Biochemist: What is the target?

Structural biologist: A YraN family protein from Alphaproteobacteria. The site spans a helix, a strand and adjoining loops. All structures are modeled, so the binding effects are estimates that no experiment has checked.

Biochemist: The target sequence is: MVGKQTADDRRWAEKTGRLAEYLTLWVYRLQGYRCLCRRCRIPFGEIDLLMKRGRRILVLEVKFRTQNHLPEEMALPSKTQCQRIRQAALWLTKRLVLTPQTEIRLQVVLWTGWVNMRVFEM

The starting antibody Fv, our first template, is: VH: QVQLQESGPGLVKPSETLSVTCTVSGGSVSRRLPELGWIRQPPGKGLEWIGSIHLLGITLYNPSLKSRVTISVDTSKNQFSLKLSSVTAADTAVYYCAREDYVRISGGKVAPTGGFDHWGQGTLVTVSS VL: DIQMTQSPSTLSASVGDSVTITCRASQSIENDLAWYQQKPGKAPKLLIYKASTLQSGVPSRFSGSGSGTEFTLTISSLQPDDFATYYCQQDYFYPYTFGQGTKLEIK

The predicted pose of the binder on its target:
Amino acid sequence: MVGKQTADDRRWAEKTGRLAEYLTLWVYRLQGYRCLCRRCRIPFGEIDLLMKRGRRILVLEVKFRTQNHLPEEMALPSKTQCQRIRQAALWLTKRLVLTPQTEIRLQVVLWTGWVNMRVFEM
Amino acid sequence: QVQLQESGPGLVKPSETLSVTCTVSGGSVSRRLPELGWIRQPPGKGLEWIGSIHLLGITLYNPSLKSRVTISVDTSKNQFSLKLSSVTAADTAVYYCAREDYVRISGGKVAPTGGFDHWGQGTLVTVSS
Amino acid sequence: DIQMTQSPSTLSASVGDSVTITCRASQSIENDLAWYQQKPGKAPKLLIYKASTLQSGVPSRFSGSGSGTEFTLTISSLQPDDFATYYCQQDYFYPYTFGQGTKLEIK
Repeated sequence: MVGKQTADDRRWAEKTGRLAEYLTLWVYRLQGYRCLCRRCRIPFGEIDLLMKRGRRILVLEVKFRTQNHLPEEMALPSKTQCQRIRQAALWLTKRLVLTPQTEIRLQVVLWTGWVNMRVFEM
Repeated sequence: QVQLQESGPGLVKPSETLSVTCTVSGGSVSRRLPELGWIRQPPGKGLEWIGSIHLLGITLYNPSLKSRVTISVDTSKNQFSLKLSSVTAADTAVYYCAREDYVRISGGKVAPTGGFDHWGQGTLVTVSS
Repeated sequence: DIQMTQSPSTLSASVGDSVTITCRASQSIENDLAWYQQKPGKAPKLLIYKASTLQSGVPSRFSGSGSGTEFTLTISSLQPDDFATYYCQQDYFYPYTFGQGTKLEIK
């Protein structure tokens, strides 16, 4: 009973996360960004989305929460998680073809339900 | 030709804050540089990375020093600074500033070198009563 | 943290010799390894980056090889100017870490 319920929760969370990433991808495509990669495997895990428009490159971490009463801060990455994401982004910069004018930004995209999307700079 | 020069106090008392400044000439301390870093070397010993600031505007610190270290940039003075608080005799070292630059690759593009191309001459800071 | 272990700690050689210094990483760092030369009282000087790419202005008698966890610096036909301390450094993952150094001395 408990084991099956936990497994179903993990499946739902994975499907929800993939859908949130897909929606985020298209929100950014509509703004003129193209996707360099999705779920990019790196030594520090995965980067959800890597997007580019002109000289701007975005490293996106996508979070989803159901509509609930908890503060947004609890759904956002911790300081330790932020540092790991920053290290991953810097690892990527050594493998990307850049110019001195290239701007790289790290953002957290938080979905609250399926209609509320907020963007936080890291 | 980029040149880096450290300036520091020479002597700092225990428990005080060590402050070293790196002045850059022949180039800029722009946030567009791949990396500006601080490295130290205790007398007769090896090299230890203290921390860096990167083109993302992100500062990273060695975890062994993290609560005590602050790195900052003053673009108006073209300077890159290190502060290390609550020092002990173990913090006696030569302090180097260093920078990673870009190298040219095909197609008129550039990439980060993958190493610190430019170093200052270093400044010795001694922690003693 | 990624530990970098150099061997040997001290190496004696004569002018004209060829020598090899080894650097081992505690986990794979792909090719994100740099080699530095340091003379007494001087700052380190970048010799090799990305494991095998020679820095501009560095003599071709210096070469680097390796990937993953094992790396070598080779100096062919040693010159008097080559007697110094050599450090490897990984820039794969923070914190950056250096090997403990290899002192190359005149025999």

How are residues labelled?

Structural biologist: Sequentially along each chain. Antibody residues carry VH or VL; all others belong to the target.

Biochemist: Take the mutant VH Leu33Tyr/VH Lys109Ile/VL Glu30Ile. VH Leu33 has no steady contact, VH Lys109 rests on Val97, and VL Glu30 forms a salt bridge with Arg95.

Structural biologist: It underperforms badly in silico, and no reliable complex emerges. Removing the acid that pairs with Arg95 may contribute.

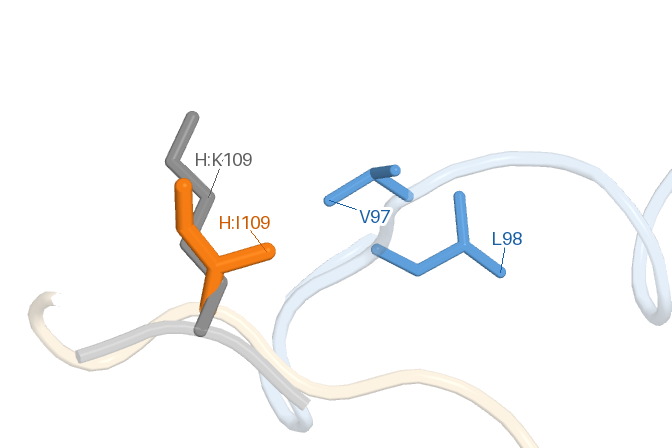
VH Lys109Ile near Val97 and Leu98, with the old side chain gray, the new one orange and target residues blue. Dashes in these pictures mark polar contacts in a single prediction; the description keeps to bonds found in a majority of the models.

Biochemist: What about VH Leu60Phe/VL Asp32Glu? The leucine lies against Gln87 and Leu90, and the aspartate pairs with Arg95.

Structural biologist: A large predicted loss, with no trustworthy binding mode. Both replacements keep their chemical character but add size, so crowding is plausible.

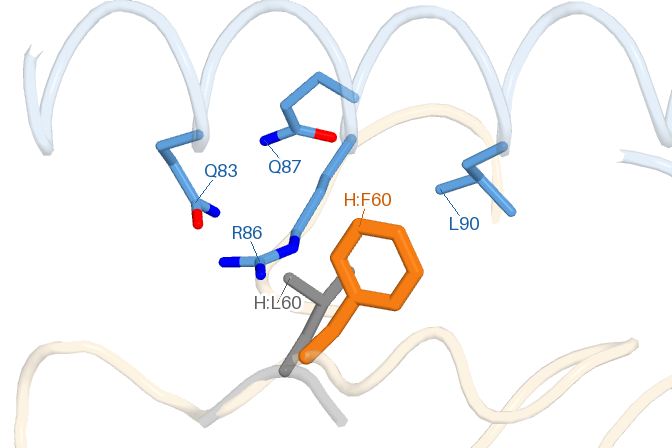
VH Leu60Phe beside Gln87 and Leu90.

Biochemist: In VH Arg32Leu/VH Leu55Trp/VL Tyr96Asp, the arginine hydrogen-bonds to the Gln101 backbone, the leucine contacts Ile104, and the tyrosine grazes Lys94.

Structural biologist: That is predicted to weaken binding, and the antibody's placement is uncertain. Tryptophan might be too bulky beside Ile104.

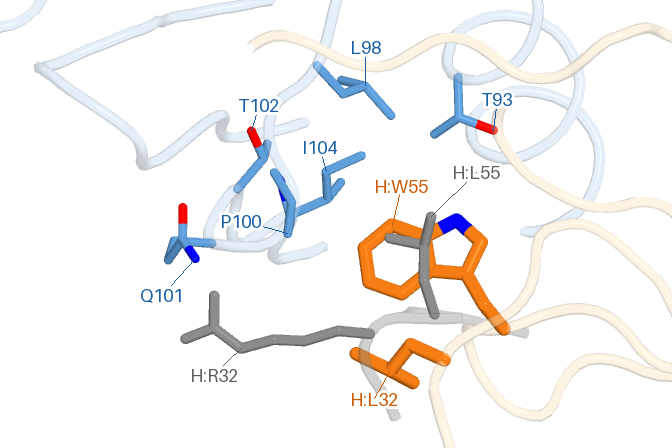
VH Leu55Trp/VH Arg32Leu near Gln101 and Ile104.

Biochemist: And VH Arg32Glu/VH Ile105Asp? The arginine bonds to Gln101, while the isoleucine touches Val97.

Structural biologist: Predicted binding weakens sharply, without a dependable structure. Putting a carboxylate against nonpolar Val97 could carry a desolvation cost.

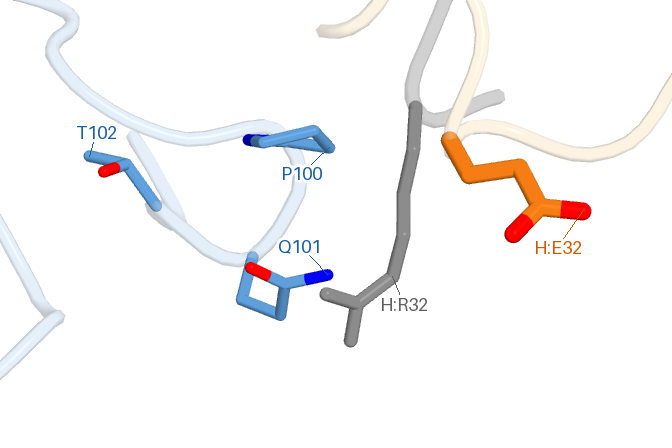
VH Arg32Glu near Pro100, Gln101 and Thr102.

Biochemist: Consider VH Ile58Trp/VH Tyr102Phe/VL Phe93Val. The old residues meet, respectively, Arg86 and Leu106, Pro100, and Phe44 and Gln87.

Structural biologist: It performs about the same in silico, so the template stays. The tryptophan adds Leu90 and the new phenylalanine adds Thr99, but the valine keeps only Phe44, and VH Leu55 leaves Ile104. These shifts may cancel.

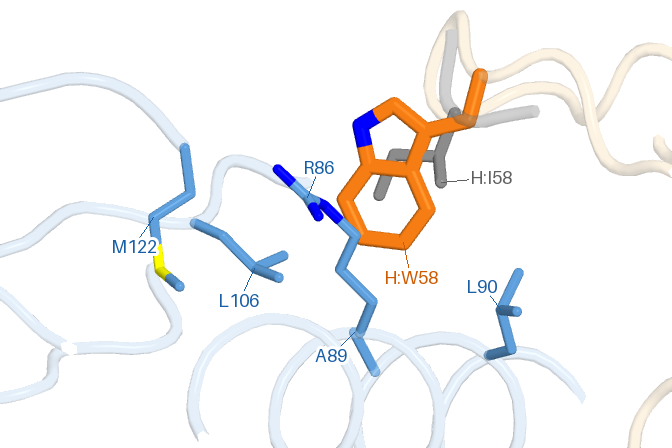
VH Ile58Trp beside Arg86, Leu90 and Leu106.

Biochemist: How does VH Tyr102Gly/VH Lys109Gly/VL Phe93Asn fare? Those side chains cover Pro100, Val97, and Phe44 with Gln87.

Structural biologist: It underperforms by a wide margin in silico and has no convincing docked position. The glycines probably strip away packing and make CDR-H3 more flexible.

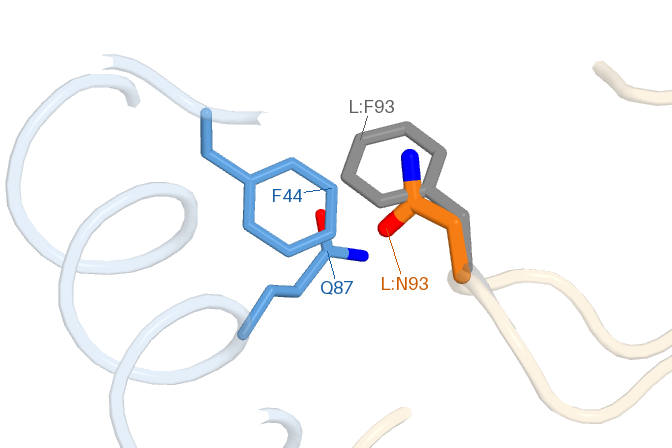
VL Phe93Asn overlaid on the template's pose, near Phe44 and Gln87.

Biochemist: Then VH Leu56Ile/VH Val110Ile/VL Tyr94Leu. The leucine touches Ile104 and Leu106. The valine lies along Leu98, Thr99 and Pro100, sharing a backbone hydrogen bond with Leu98. The tyrosine meets Gln87 and Leu90.

Structural biologist: A large predicted gain, and this becomes the template. VH Ile56 now reaches Ala89 and Leu90 as well. VL Leu94 keeps its packing and adds a hydrogen bond from its backbone to Gln87, while VH Ile110 loses the Leu98 bond. Elsewhere, VL Glu30 bonds to Trp91 and VL Asp32 pairs with Lys94. Better filling of the hydrophobic patch between helix and strand is a likely reason, though no replacement is isolated.

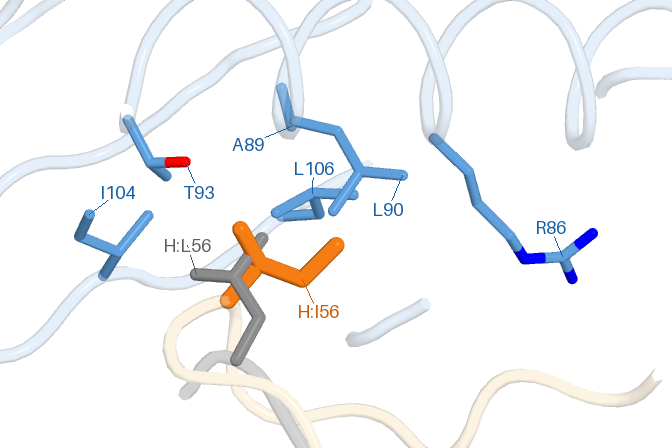
VH Leu56Ile among Ala89, Leu90, Ile104 and Leu106.

Biochemist: What of VH Ile56Leu/VL Glu30Ile/VL Leu94Tyr? The isoleucine spans that patch, the glutamate holds Trp91 and Arg95, and the leucine engages Gln87 and Leu90.

Structural biologist: It is predicted to weaken binding greatly. VH Leu56 loses Ala89 and Leu90, VL Ile30 has no lasting partner, and VL Tyr94 only rests on Gln87. New salt bridges from VH Glu35 and VH Glu100 to Lys94 apparently cannot compensate.

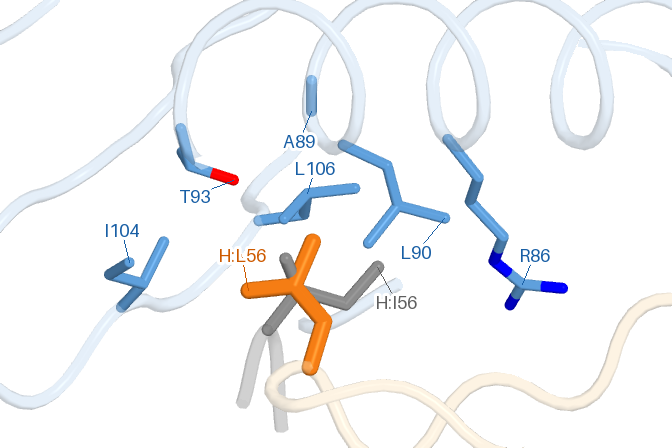
VH Ile56Leu near Ala89, Leu90, Ile104 and Leu106.

Biochemist: And VH Leu60Ile/VH Pro112Leu/VL Leu94Tyr? Both leucines touch Leu90, the VL one also bonds to Gln87, and the proline sits on Leu98.

Structural biologist: The mutant underperforms in silico. Each position keeps its partners and VH Leu112 adds Thr93, so the local contacts don't explain it. VL Asp32 does lose its Lys94 salt bridge, and removing proline may loosen CDR-H3.

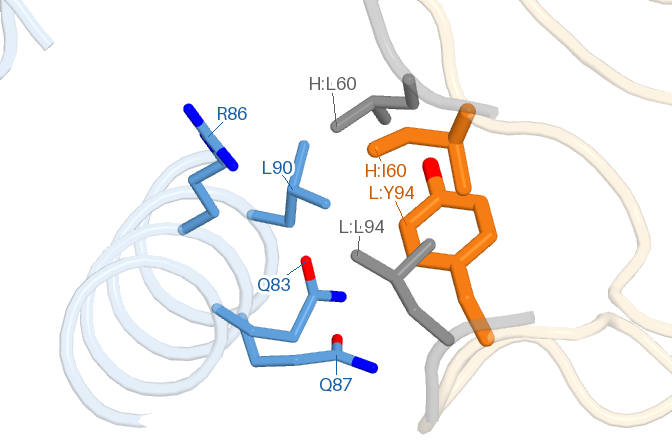
VL Leu94Tyr/VH Leu60Ile beside Gln87 and Leu90.

Biochemist: In VL Asp32Trp/VL Leu94Asp, the original aspartate pairs with Lys94 and Arg95, and the leucine packs against Gln87 and Leu90.

Structural biologist: The predicted loss is large. The tryptophan lies against Lys94, but its predecessor's salt bridges are gone. VL Asp94 hydrogen-bonds to Gln87 and abandons Leu90, while CDR-H2 contacts with Ile104 and Leu106 slip. Each replacement seems to bring chemistry unsuited to its neighbors.

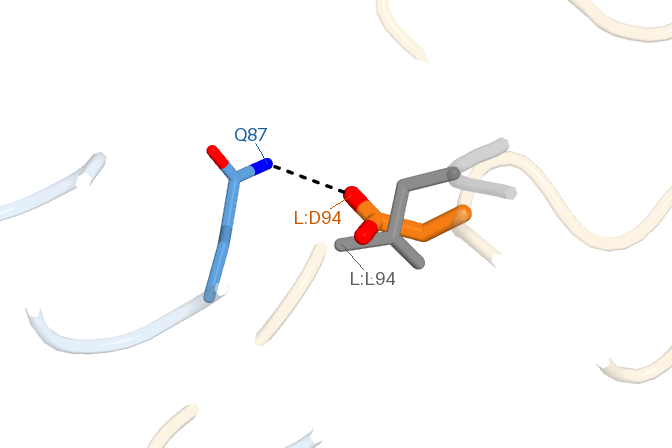
VL Leu94Asp near Gln87, with the template overlaid on the mutant's pose.

Biochemist: Take VH His54Pro/VH Leu55Ile/VL Asp32Ser. The histidine contacts Leu90 and Thr93, the leucine Ile104, and the aspartate Lys94 and Arg95.

Structural biologist: Binding is predicted to weaken. VH Ile55 adds Thr93 and Leu98, but the proline keeps only Leu90, and the serine merely hydrogen-bonds to Arg95. Losing that negative charge may matter, even though VH acids again pick up Lys94.

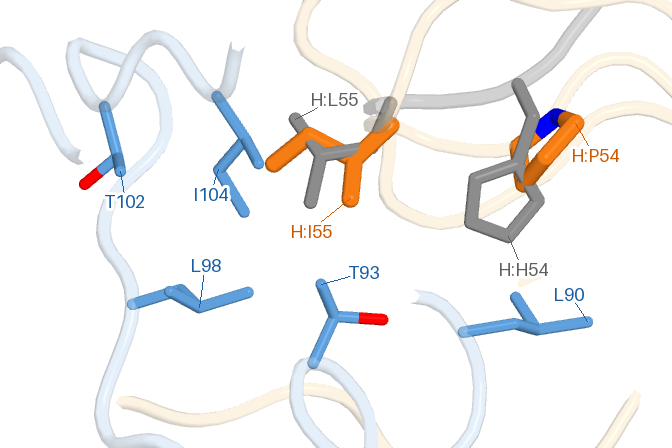
VH Leu55Ile/VH His54Pro near Leu90, Thr93, Leu98 and Ile104.

Biochemist: What happens with VH Leu55Val/VH Lys109Glu/VL Leu94Asn? The old residues touch Ile104, Val97, and Gln87 with Leu90.

Structural biologist: It underperforms heavily in silico. The glutamate still rests on Val97, but the valine only brushes Leu98 and Ile104, and the asparagine scarcely reaches Gln87. Thinner hydrophobic packing is a likely cause, and VL also loses bonds to Trp91 and Lys94.

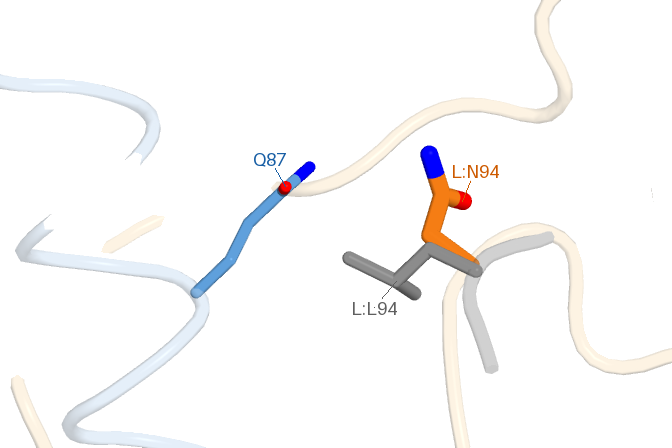
VL Leu94Asn near Gln87, with the template superposed on the mutant's pose.

Biochemist: And VH Arg32Phe/VH Ile110Val? The arginine now lies against Glu103, and the isoleucine along Leu98, Thr99 and Pro100.

Structural biologist: This mutant outperforms the template in silico and replaces it. The phenylalanine spreads across Gln101, Thr102 and Glu103. The valine keeps the packing and restores the backbone bond to Leu98, perhaps because its smaller size lets the loops approach. VH Arg31 gains a salt bridge to Glu103, albeit near positive Arg105. Either replacement could be responsible.

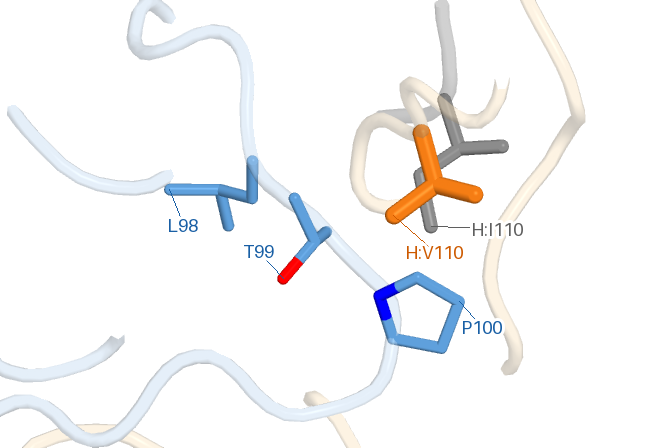
VH Ile110Val beside Leu98, Thr99 and Pro100.

Biochemist: Consider VH Gly57Pro/VH Leu60Glu/VL Phe93Tyr. The glycine skims Ile104, the leucine covers Leu90, and the phenylalanine meets Phe44.

Structural biologist: A predicted loss. The proline and tyrosine keep those contacts, but the glutamate hardly reaches Arg86 or Leu90, and VL Leu94 loses its Gln87 bond. A charge probably covers Leu90 poorly, and proline may strain CDR-H2.

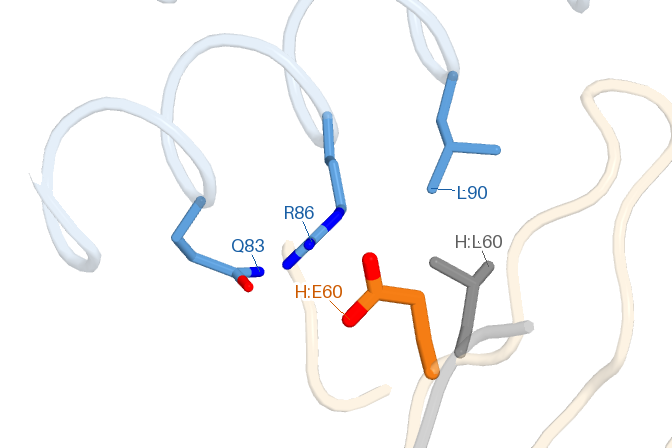
VH Leu60Glu near Gln83, Arg86 and Leu90.

Biochemist: What about VH Leu60Arg/VL Leu94Phe? Both leucines sit on Leu90, and the VL one also holds Gln87.

Structural biologist: Predicted binding falls steeply, and no credible complex forms. Arginine would bring positive charge near Arg86, and phenylalanine may fit less well than leucine.

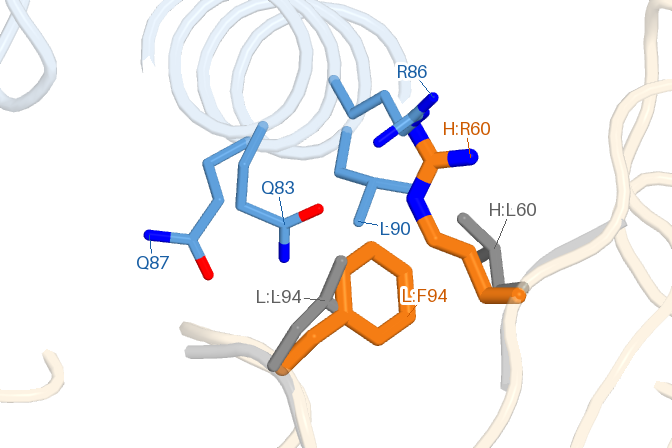
VL Leu94Phe/VH Leu60Arg overlaid on the template's pose, near Arg86, Gln87 and Leu90.

Biochemist: In VH Phe32Ala/VH Lys109Gly/VH Val110Gly, the phenylalanine covers Gln101 through Glu103, the lysine Val97, and the valine Leu98 through Pro100.

Structural biologist: It underperforms in silico. The alanine touches only Pro100, and VH Gly109 barely meets the target. VH Gly110 keeps the Leu98 backbone bond but none of the packing, which suggests that side-chain coverage of this loop also counts.

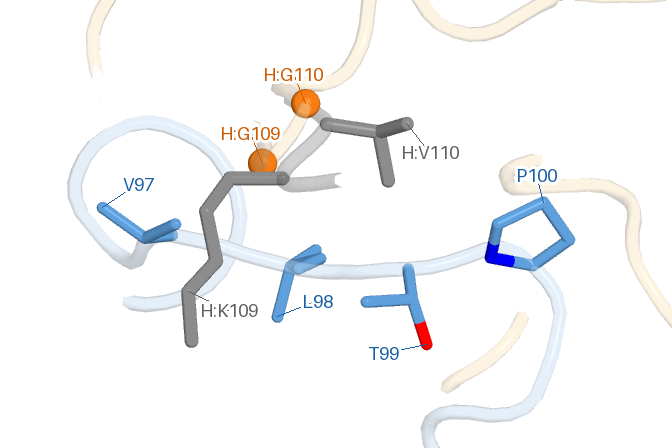
VH Val110Gly/VH Lys109Gly along Val97, Leu98, Thr99 and Pro100.

Biochemist: And VH Arg31Trp/VH Phe32Asp/VL Phe93Met? The arginine pairs with Glu103 and bonds to the Ile104 backbone, near Arg105. The phenylalanines cover Gln101 through Glu103, and Phe44.

Structural biologist: Predicted binding is essentially unchanged, and the template stays. The tryptophan just grazes Arg105, the aspartate keeps only Gln101, and the methionine still meets Phe44. Relieving repulsion with Arg105 may offset the lost contacts, or this edge may simply contribute little.

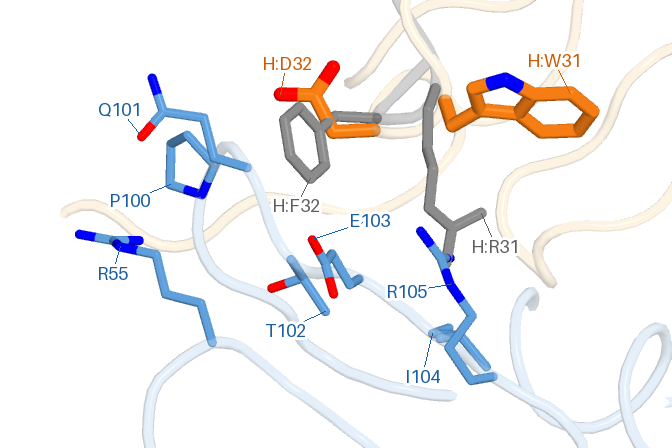
VH Phe32Asp/VH Arg31Trp near Gln101, Glu103 and Arg105.

Biochemist: Which design comes out best overall?

Structural biologist: VH Arg32Phe/VH Leu56Ile/VL Tyr94Leu, relative to the start, with VH Val110 restored. It far outperforms the starting Fv in silico and has a confidently modeled interface. Its sequence is: VH: QVQLQESGPGLVKPSETLSVTCTVSGGSVSRFLPELGWIRQPPGKGLEWIGSIHLIGITLYNPSLKSRVTISVDTSKNQFSLKLSSVTAADTAVYYCAREDYVRISGGKVAPTGGFDHWGQGTLVTVSS VL: DIQMTQSPSTLSASVGDSVTITCRASQSIENDLAWYQQKPGKAPKLLIYKASTLQSGVPSRFSGSGSGTEFTLTISSLQPDDFATYYCQQDYFLPYTFGQGTKLEIK

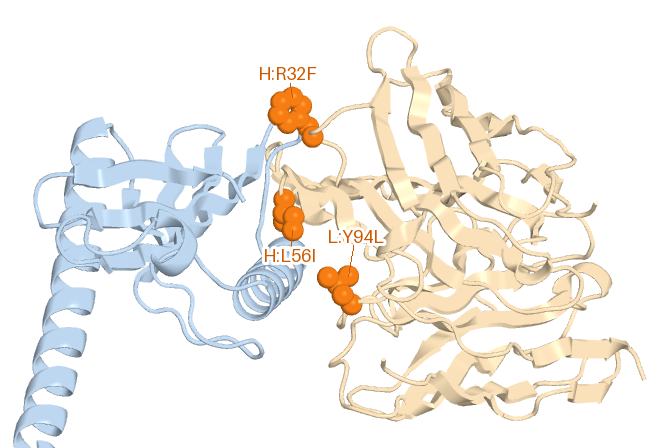
The final complex, with the target pale blue, the antibody pale orange and side chains differing from the start as orange spheres.

Biochemist: So what does this target want from a binder?

Structural biologist: The predictions favor medium-sized aliphatic side chains over Ala89, Leu90, Ile104 and Leu106: isoleucine at VH 56 and leucine at VH 55, VH 60 and VL 94. They favor acids at VL 30 and VL 32, facing the basic Lys94 and Arg95. Along Val97 through Pro100, they favor intact CDR-H3 side chains, with VH Val110 supplying both packing and a backbone hydrogen bond. VH 31, VH 32, VH 58 and VL 93 appear more tolerant.

They disfavor charged or polar replacements at VH 60 and VL 94, aromatic rings at those positions, removal of the CDR-L1 acids, and glycines in place of CDR-H3 contact residues. Because every mutant combines replacements, these preferences remain inferences.